# Minibinder design against a DUF6575 domain-containing protein

The target was a DUF6575 domain-containing protein from Bacteroidota.

Target sequence: MKIFLSVLETLIWHDIPQLFLAKDSVGGLYLGLAVEHTDEFPRYITVAISPARLHQLRSAQIDLYSVFAHPEMGTWLQITALEDDRAVAEPISGLDKLPDQWLPTPGEFIPPQPLLRPEAFEAVKVASIAKEAGMNPSLLRQYLSGAKRPSPEQVRRVQEALHSVARRLLEVRFV

Starting minibinder: MRRRRTPLSETYRAVRRMSEEEREEFLRRVARRAAERGISLEDVKEVVERKARGLRVPFNLDLEIVIDLLEELVLE

The two are predicted to dock like this:
């Protein structure tokens, strides 16, 4: 049985969506985790999740292991199609537990949401924005991953760098 | 000089082809560099092994710093 999902939010982005939140047509919530990279697209394991449990997860009251090891509702789903913000999920038959290599590590939490969201950099190189902002590229990558938290002034510098690049792109003319 | 990113799987395969003495010295250098960045050698090895197998890397491991570390060591 296929479940049609609309992606609401990418919670963790690293090269591809690593953890995403989605809903079905009646508002049921689902959490998808990239567990393997196949030749053509990542394998995602997906579970239904209540709003209360999602809140506990996002506030670090429970870990990712608790969410994925024992689905709150139903069973594990795999993503069989993923384009843009739409996904198709199907139950994984005959599975009593996830393979160990797919399970999150006990004690693994969602990292704090970075103030500088990685999706803002999908169309630009991080190194180019760091140069524009007068910032070390490694430092900007740490801000994007959440490894370090930027000051408000550093956030402003990065934002202005993005805007500056955008203004230059708007001025491009090919004659 | 700009460097192209080296796939972690290539690094993993290179390490497997090393002699025992070469591997031990490489790991010692990795451990020293990792300690400077505040990451354990165990974490570095886990990241490399998972990436080589096409598996996800736990979010509590600093993947970007590990990649930067390994790229530095491969170019030496």
């Amino acid at each position: 049985m296929k479940i049609f999902l609309s992606v609401l939010e990418t919670l963790i982005w690293h090269d591809i969506p690593q953890l995403f939140l989605a809903k079905d047509s009646v508002g049921g919530l689902y959490l998808g985790l990239a567990v393997e990279h196949t030749d053509e697209f990542p394998r995602y394991i997906t579970v239904a999740i209540s709003p209360a449990r999602l809140h506990q997860l996002r506030s670090a009251q429970i870990d990712l292991y608790s969410v994925f090891a024992h689905p709150e509702m139903g069973t594990w789903l795999q993503i069989t199609a993923l384009e843009d913000d739409r996904a198709v999920a199907e139950p994984i038959s005959g599975l009593d537990k996830l393979p160990d290599q797919w399970l999150p590590t006990p004690g693994e939490f969602i990292p704090p949401q970075p103030l500088l969201r990685p999706e803002a950099f999908e169309a630009v190189k991080v190194a180019s924005i760091a140069k524009e902002a007068g910032m070390n590229p490694s430092l900007l990558r740490q801000y994007l991953s959440g490894a370090k938290r930027p000051s408000p002034e550093q956030v402003r510098r990065v934002q202005e760098a993005l805007h500056s690049v955008a203004r230059r792109l708007l001025e491009v003319r090919f004659v | 000089m700009r460097r192209r990113r080296t796939p972690l799987s290539e690094t993993y395969r290179a390490v497997r082809r090393m002699s025992e003495e070469e591997r031990e010295e490489f790991l010692r250098r990795v451990a020293r560099r990792a300690a400077e960045r505040g990451i354990s050698l165990e974490d570095v090895k886990e990241v490399v092994e998972r990436k080589a197998r096409g598996l996800r890397v736990p979010f509590n491991l600093d993947l970007e710093i590990v990649i930067d570390l390994l790229e530095e060591l491969v170019l030496e």

All structures and binding outcomes here were computed, and none was measured.

## Around target Q101, D15 and E108

Trial 1 made the change L55->I, which I'd call a predicted winner over the starting design. In a binder loop, leucine had rested against target E36 and Q101, while isoleucine kept only Q101. The binder shifted, and its T11 hydrogen-bonded to target D15, Y12 packed against target H37, and R16 bonded to the H37 backbone. Isoleucine branches closer to the backbone than leucine and may have helped by repositioning the loop. This variant became the reference, the best design so far, on which further changes were made and judged.

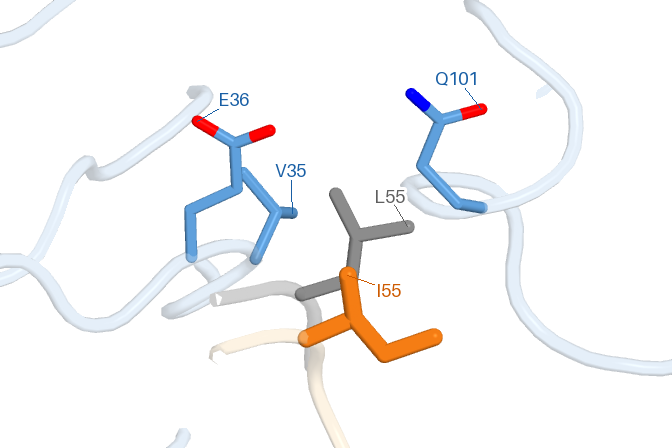
L55->I beside target V35, E36 and Q101, with the old side chain gray, the new one orange and target residues blue. Each close-up shows one of several predicted models, with close polar atoms joined by dashes; only those that persist from model to model count as bonds in the text.

My read on trial 2, R2->F/P7->H/S9->R, was a probable loss in predicted affinity. In the binder's first helix, S9 had hydrogen-bonded to target D15, whereas arginine only grazed target D39. Position 7 lost a faint contact with target I16, and loop position 2 had no stable partner either way. The pose moved, and binder T11 also let go of D15. Losing both bonds to that aspartate plausibly outweighed some added packing by binder R56 and F59.

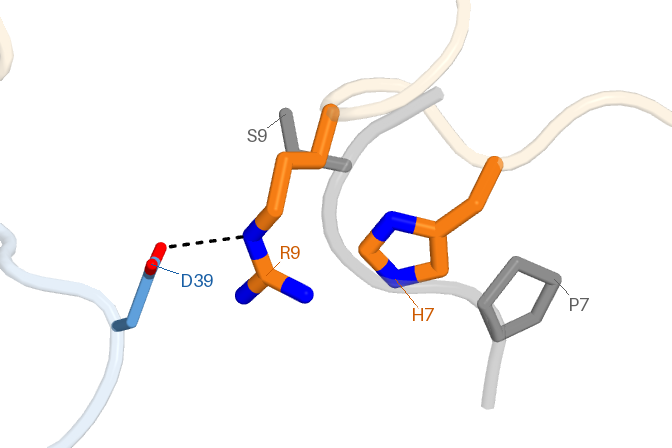
S9->R and P7->H with target D39, the old binder overlaid on the new pose.

For trial 3, E10->P/R56->F/P58->K, the model output was severely impaired binding. The variant could not be placed reliably, leaving only the old contacts to reason from. Binder R56 had reached from its loop to lie against target L33 and V35, pair backbones with V35 and form a salt bridge with E108. Phenylalanine could not supply that charge. Proline at 10 might also have disturbed the first helix, and removing P58 might have loosened the loop.

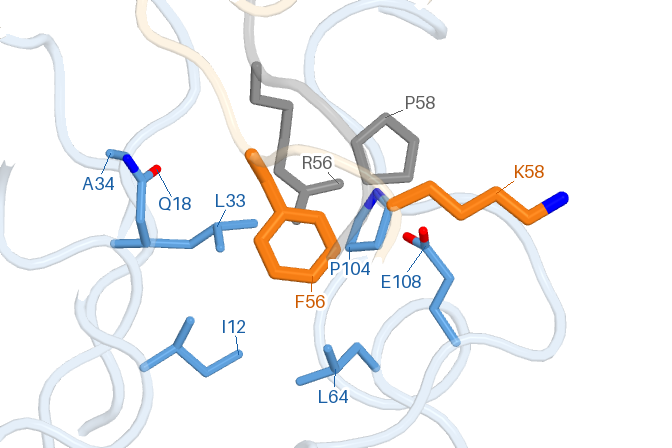
R56->F and P58->K among target residues including L33, A34, P104 and E108.

Of the reference and trial 4's E10->T/R37->L/P58->A, the better predicted binder was the reference, by far. Again no trustworthy placement emerged. Binder E10 had only brushed target D15, P58 had brushed target T105 and E108, and R37 in the second helix had no lasting contact. Both this trial and the previous one replaced E10 and P58, suggesting that one or both mattered structurally, though neither was tested alone.

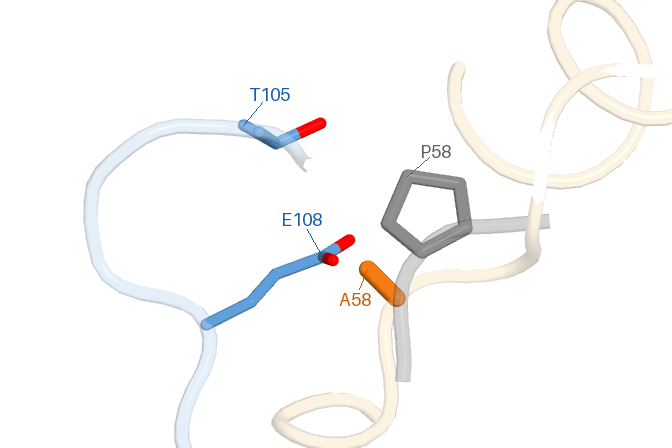
P58->A next to target T105 and E108.

## Around target H14, I16 and H37

In predicted binding, trial 5's L63->R was essentially unchanged. Neither side chain at this fourth-helix position held a steady contact, which may explain why a charge was tolerated. A shift brought binder P7 against target I16 and P17 and gave binder S9 a backbone hydrogen bond with target H37, without evident benefit. The change was not kept.

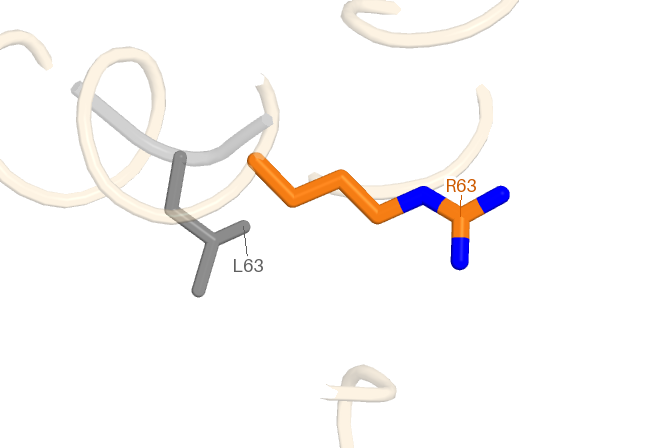
L63->R with the old binder overlaid on the new pose and no target residue near enough to draw.

Trial 6 tried P7->I/E36->R/E64->F, and the upshot was much better predicted binding. In the fourth helix, E64 had lacked a stable partner, but phenylalanine packed against target I12, H14 and P152, all surfaces suited to a broad nonpolar ring. Binder I7 settled against target D15, while R36 in the second helix stayed out of the interface. As the pose moved, binder L8 gained target D15 and H37, Y12 moved from target H37 to T38, and the T11 and R16 hydrogen bonds disappeared. The ring looked the likeliest contributor, but this trial could not separate the changes. All three entered the reference.

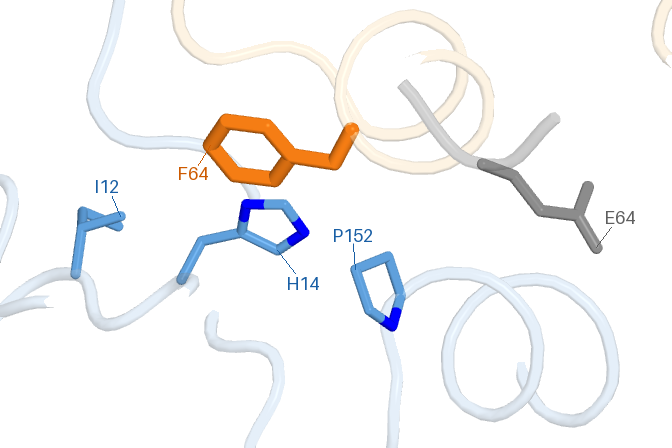
E64->F with target I12, H14 and P152, the old binder overlaid on the new pose.

I'd call trial 7, R3->Y/R5->M/D62->E, a heavy loser in predicted binding. In the binder's opening loop, Y3 packed against target I16, P17 and P42 and hydrogen-bonded to Y44 and the E40 backbone, while M5 merely skimmed target T38. However, the salt bridge from binder D62 to target R156 vanished, and the shifted pose took binder L8 off target I16 and H37, and Y12 off target T38. The new contacts apparently came at the expense of more useful ones.

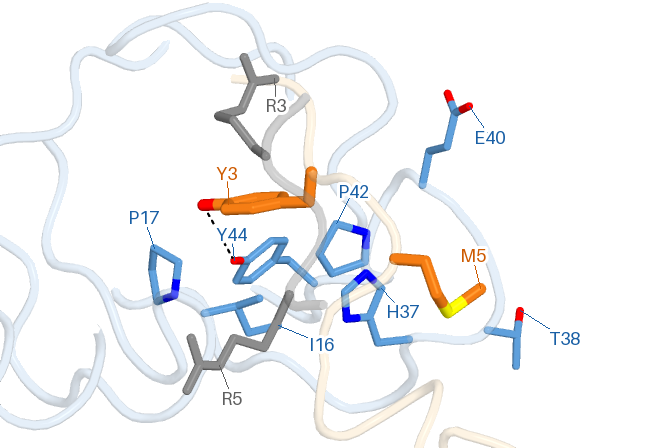
R3->Y and R5->M with target I16, P17, T38, E40, P42 and Y44, the old binder overlaid on the new pose.

I read trial 8, L8->I/K51->L/D62->N, as a probable gain in computed affinity. Binder I8 retained leucine's packing against target D15, I16 and H37 and added a backbone hydrogen bond to D15. In the third helix, L51 laid a nonpolar side chain against H37, which lysine had not engaged. Binder I7 and F64 gained backbone hydrogen bonds with target D15 and H14, respectively. Binder D68 and E71 also no longer crowded D15, presumably easing repulsion between negative charges. N62 gave up the salt bridge to target R156, so that bridge seemed dispensable here. This variant became the reference.

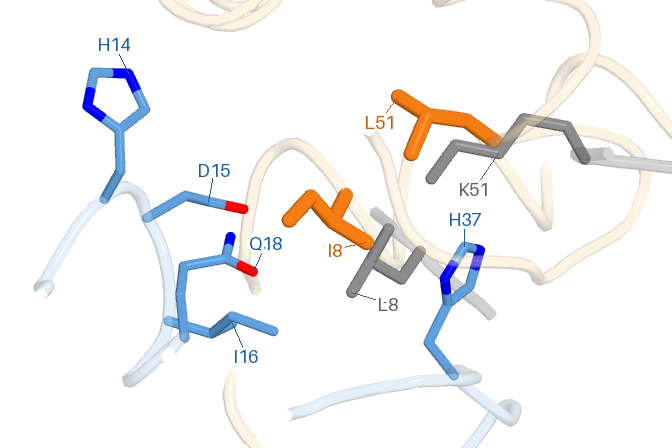
L8->I and K51->L beside target H14, D15, I16, Q18 and H37.

## The binder's third and fourth helices

For trial 9, L51->I/L61->P/L75->E, the model returned impaired binding. Binder I51 lost leucine's contact with target H37. Of the two loop changes, P61 gained packing against target A147, and position 75 remained unengaged. Leucine's shape may have reached H37 better, although a stiffer loop at 61 could also have contributed.

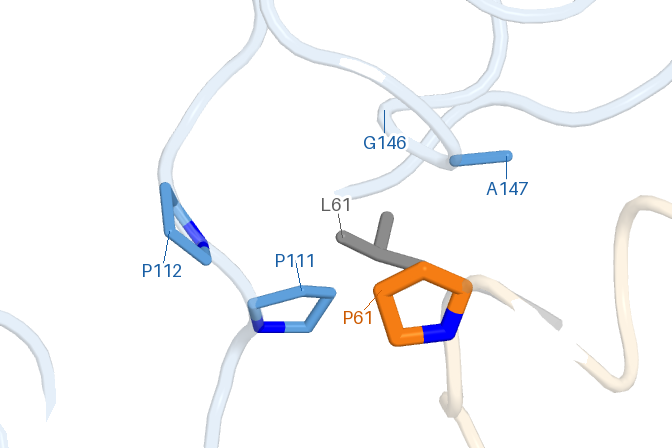
L61->P near target P111, P112, G146 and A147.

Between trial 10's I65->E and the reference, the prediction favored the reference. Binder I65, in the fourth helix, had no steady target contact, and glutamate only grazed target Q142 and A147. The contacts did not explain the loss, though isoleucine may have supported the binder's own fold.

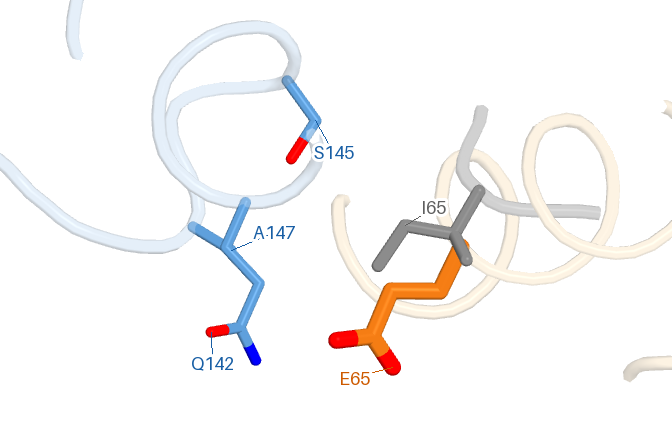
I65->E near target Q142, S145 and A147.

With trial 11's I8->V/F64->H/I65->L, modelled binding was greatly impaired. The shorter V8 kept its packing against target D15 but lost the hydrogen bond and both I16 and H37. Binder H64, smaller and more polar than phenylalanine, still touched target H14 but lost I12 and the backbone bond. Position 65 remained unengaged, and a shift detached binder T6 and I7 from target I16 and D15. Weakening two patches together may account for the size of the drop.

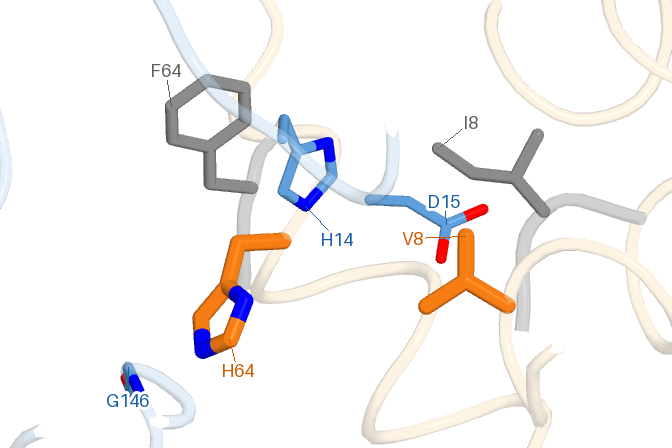
I8->V and F64->H with target H14, D15 and G146, the old binder overlaid on the new pose.

Trial 12 made only A52->T, and the verdict was far weaker predicted binding. Neither residue at this third-helix position engaged the target, yet binder I8 lost target I16. Threonine is bulkier and less comfortable in helices than alanine, so it may have disturbed the binder internally. The contacts alone did not explain so large an effect.

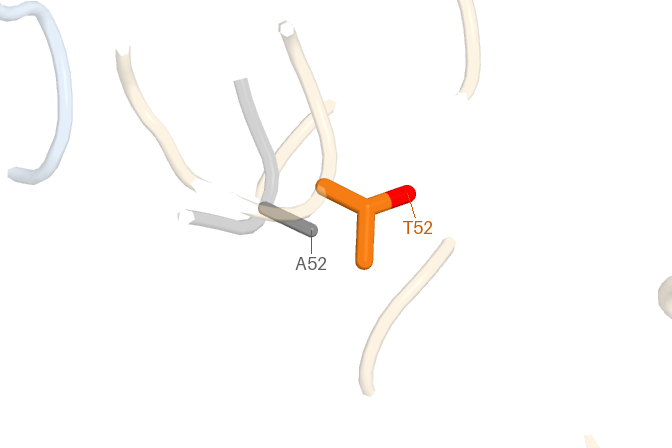
A52->T, with no target residue close enough to show.

## Around target I12 and the neighboring loop

I'd call trial 13, L61->F/F64->E/I65->Q, a predicted loser for binding. Binder positions 61 and 65 had no stable partners before or after. E64 stayed against target H14 but lost I12 and the backbone hydrogen bond, and binder D68 lost its own bond to H14. New packing by binder L63 and I67 apparently did not compensate. A charged side chain was probably a poor match for the nonpolar I12, though losing binder I65 may also have hurt.

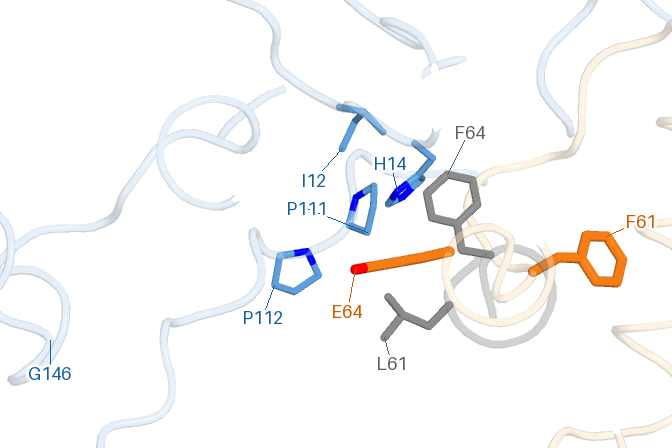
F64->E and L61->F with target I12, H14, P111, P112 and G146.

My reading of trial 14, I8->L/I55->E/F64->P, was a probable large loss in predicted affinity. Binder L8 lost target I16 but kept the backbone bond to D15, so that bond did not require isoleucine. E55 still lay against target Q101, while P64 retained only packing against target H14. In the shifted pose, binder F59 lost target L19 and D68 lost its bond to H14. No single change could be blamed.

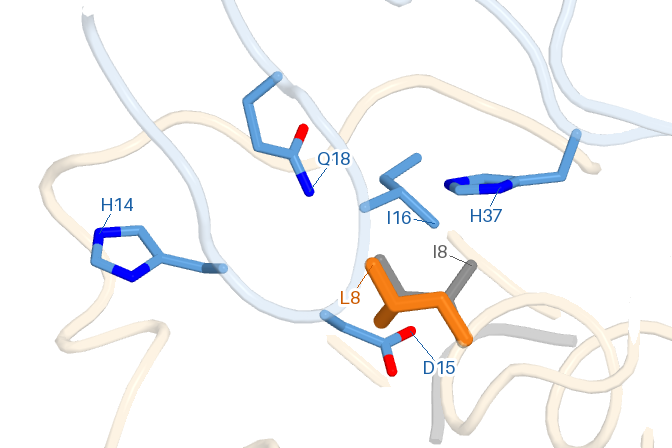
I8->L beside target H14, D15, I16, Q18 and H37.

The model's output for trial 15, I55->F/L61->N/F64->V, was sharply impaired binding. Binder F55 reached target E36 as well as Q101, as the original leucine had, and N61 found no partner. V64 touched target H14 but lost I12 and the backbone bond, suggesting that nonpolar character without reach was insufficient. Binder I8 and F59 also lost target I16 and L19, respectively.

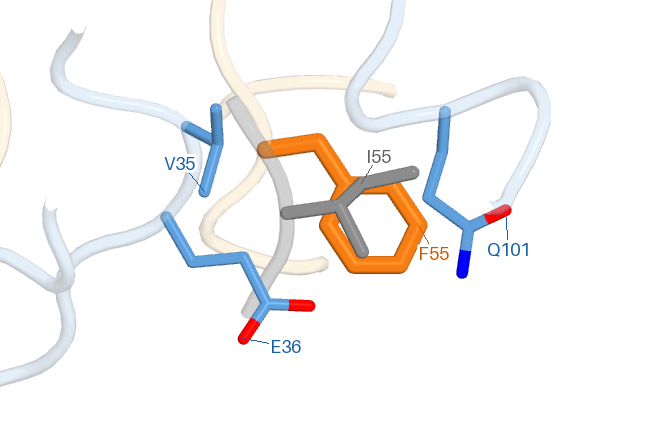
I55->F beside target V35, E36 and Q101.

Of trial 16's R3->I/I7->L/R16->M and the reference, the reference was expected to bind far better. Binder I3 gained packing against target P42, Y44 and L82, and position 16 remained unengaged. L7 kept its backbone bond to target D15 but stopped packing there, I8 lost target I16, and binder E71 again approached the like-charged D15. As in trial 7, new contacts at position 3 accompanied a poorer fit of the first helix.

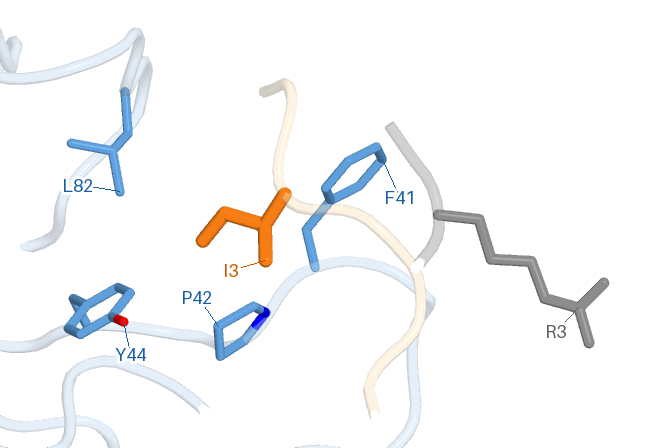
R3->I with target F41, P42, Y44 and L82, the old binder overlaid on the new pose.

In trial 17, F64->P alone left predicted binding impaired. Proline packed against target H14 and S145 but lost I12 and the backbone hydrogen bond to H14. Binder D68 also lost its bond to H14, while L63 and I67 gained packing against target H14 and D15. Proline lacks both an aromatic ring and a backbone NH, and either absence could have mattered. This isolated change supported a real contribution from phenylalanine, and the reference stood.

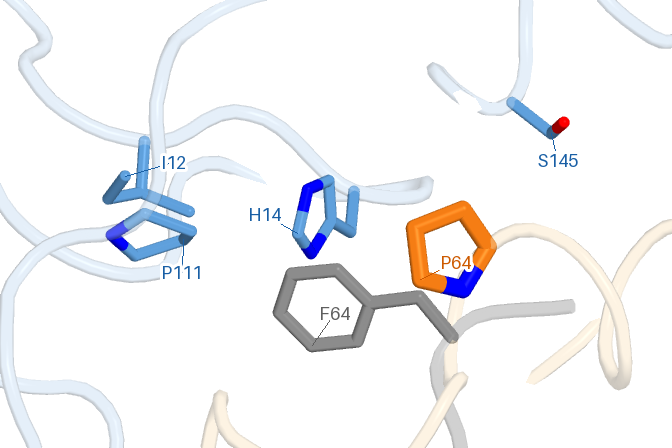
F64->P with target I12, H14, P111 and S145.

## The whole interface

The best design came from trial 8 and carried P7->I/L8->I/E36->R/K51->L/L55->I/D62->N/E64->F. It was predicted to bind far better than the start, with a confidently modelled interface.

Final sequence: MRRRRTIISETYRAVRRMSEEEREEFLRRVARRAARRGISLEDVKEVVERLARGIRVPFNLNLFIVIDLLEELVLE

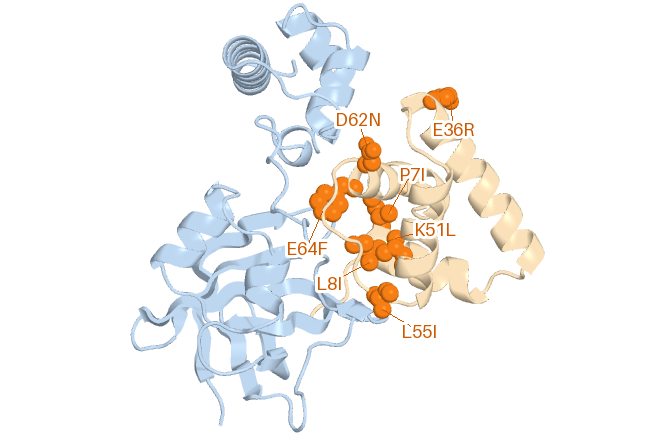
The final complex, with the target pale blue, the binder pale orange and side chains that differ from the start as orange spheres.

The predictions favored a binder that held the target's H14, D15 and I16 loop with two helices. In the first helix, isoleucines at 7 and 8 combined packing with backbone hydrogen bonds to D15, and losing the contact between position 8 and I16 repeatedly accompanied large setbacks. In the fourth, the preference was for a large nonpolar ring at 64 spanning target I12 and H14, with binder I67 and D68 also engaging H14.

The favored design also placed leucine at 51 against target H37 and isoleucine at 55 against target Q101. It preserved the binder's original loop anchors: G54 pairing backbones with target H37, a positive R56 engaging target V35 and E108, and an aromatic F59 among target I12, Q18, L19, L33, L64 and P111. G54 and F59 were never varied, so their importance rested on contacts alone.

The predictions argued against replacing binder F64, putting threonine at 52 or putting glutamate at 65. Less directly, they discouraged replacing binder E10 and P58 together, bringing acidic side chains near target D15, or gaining contacts at binder position 3 at the cost of the first helix's fit.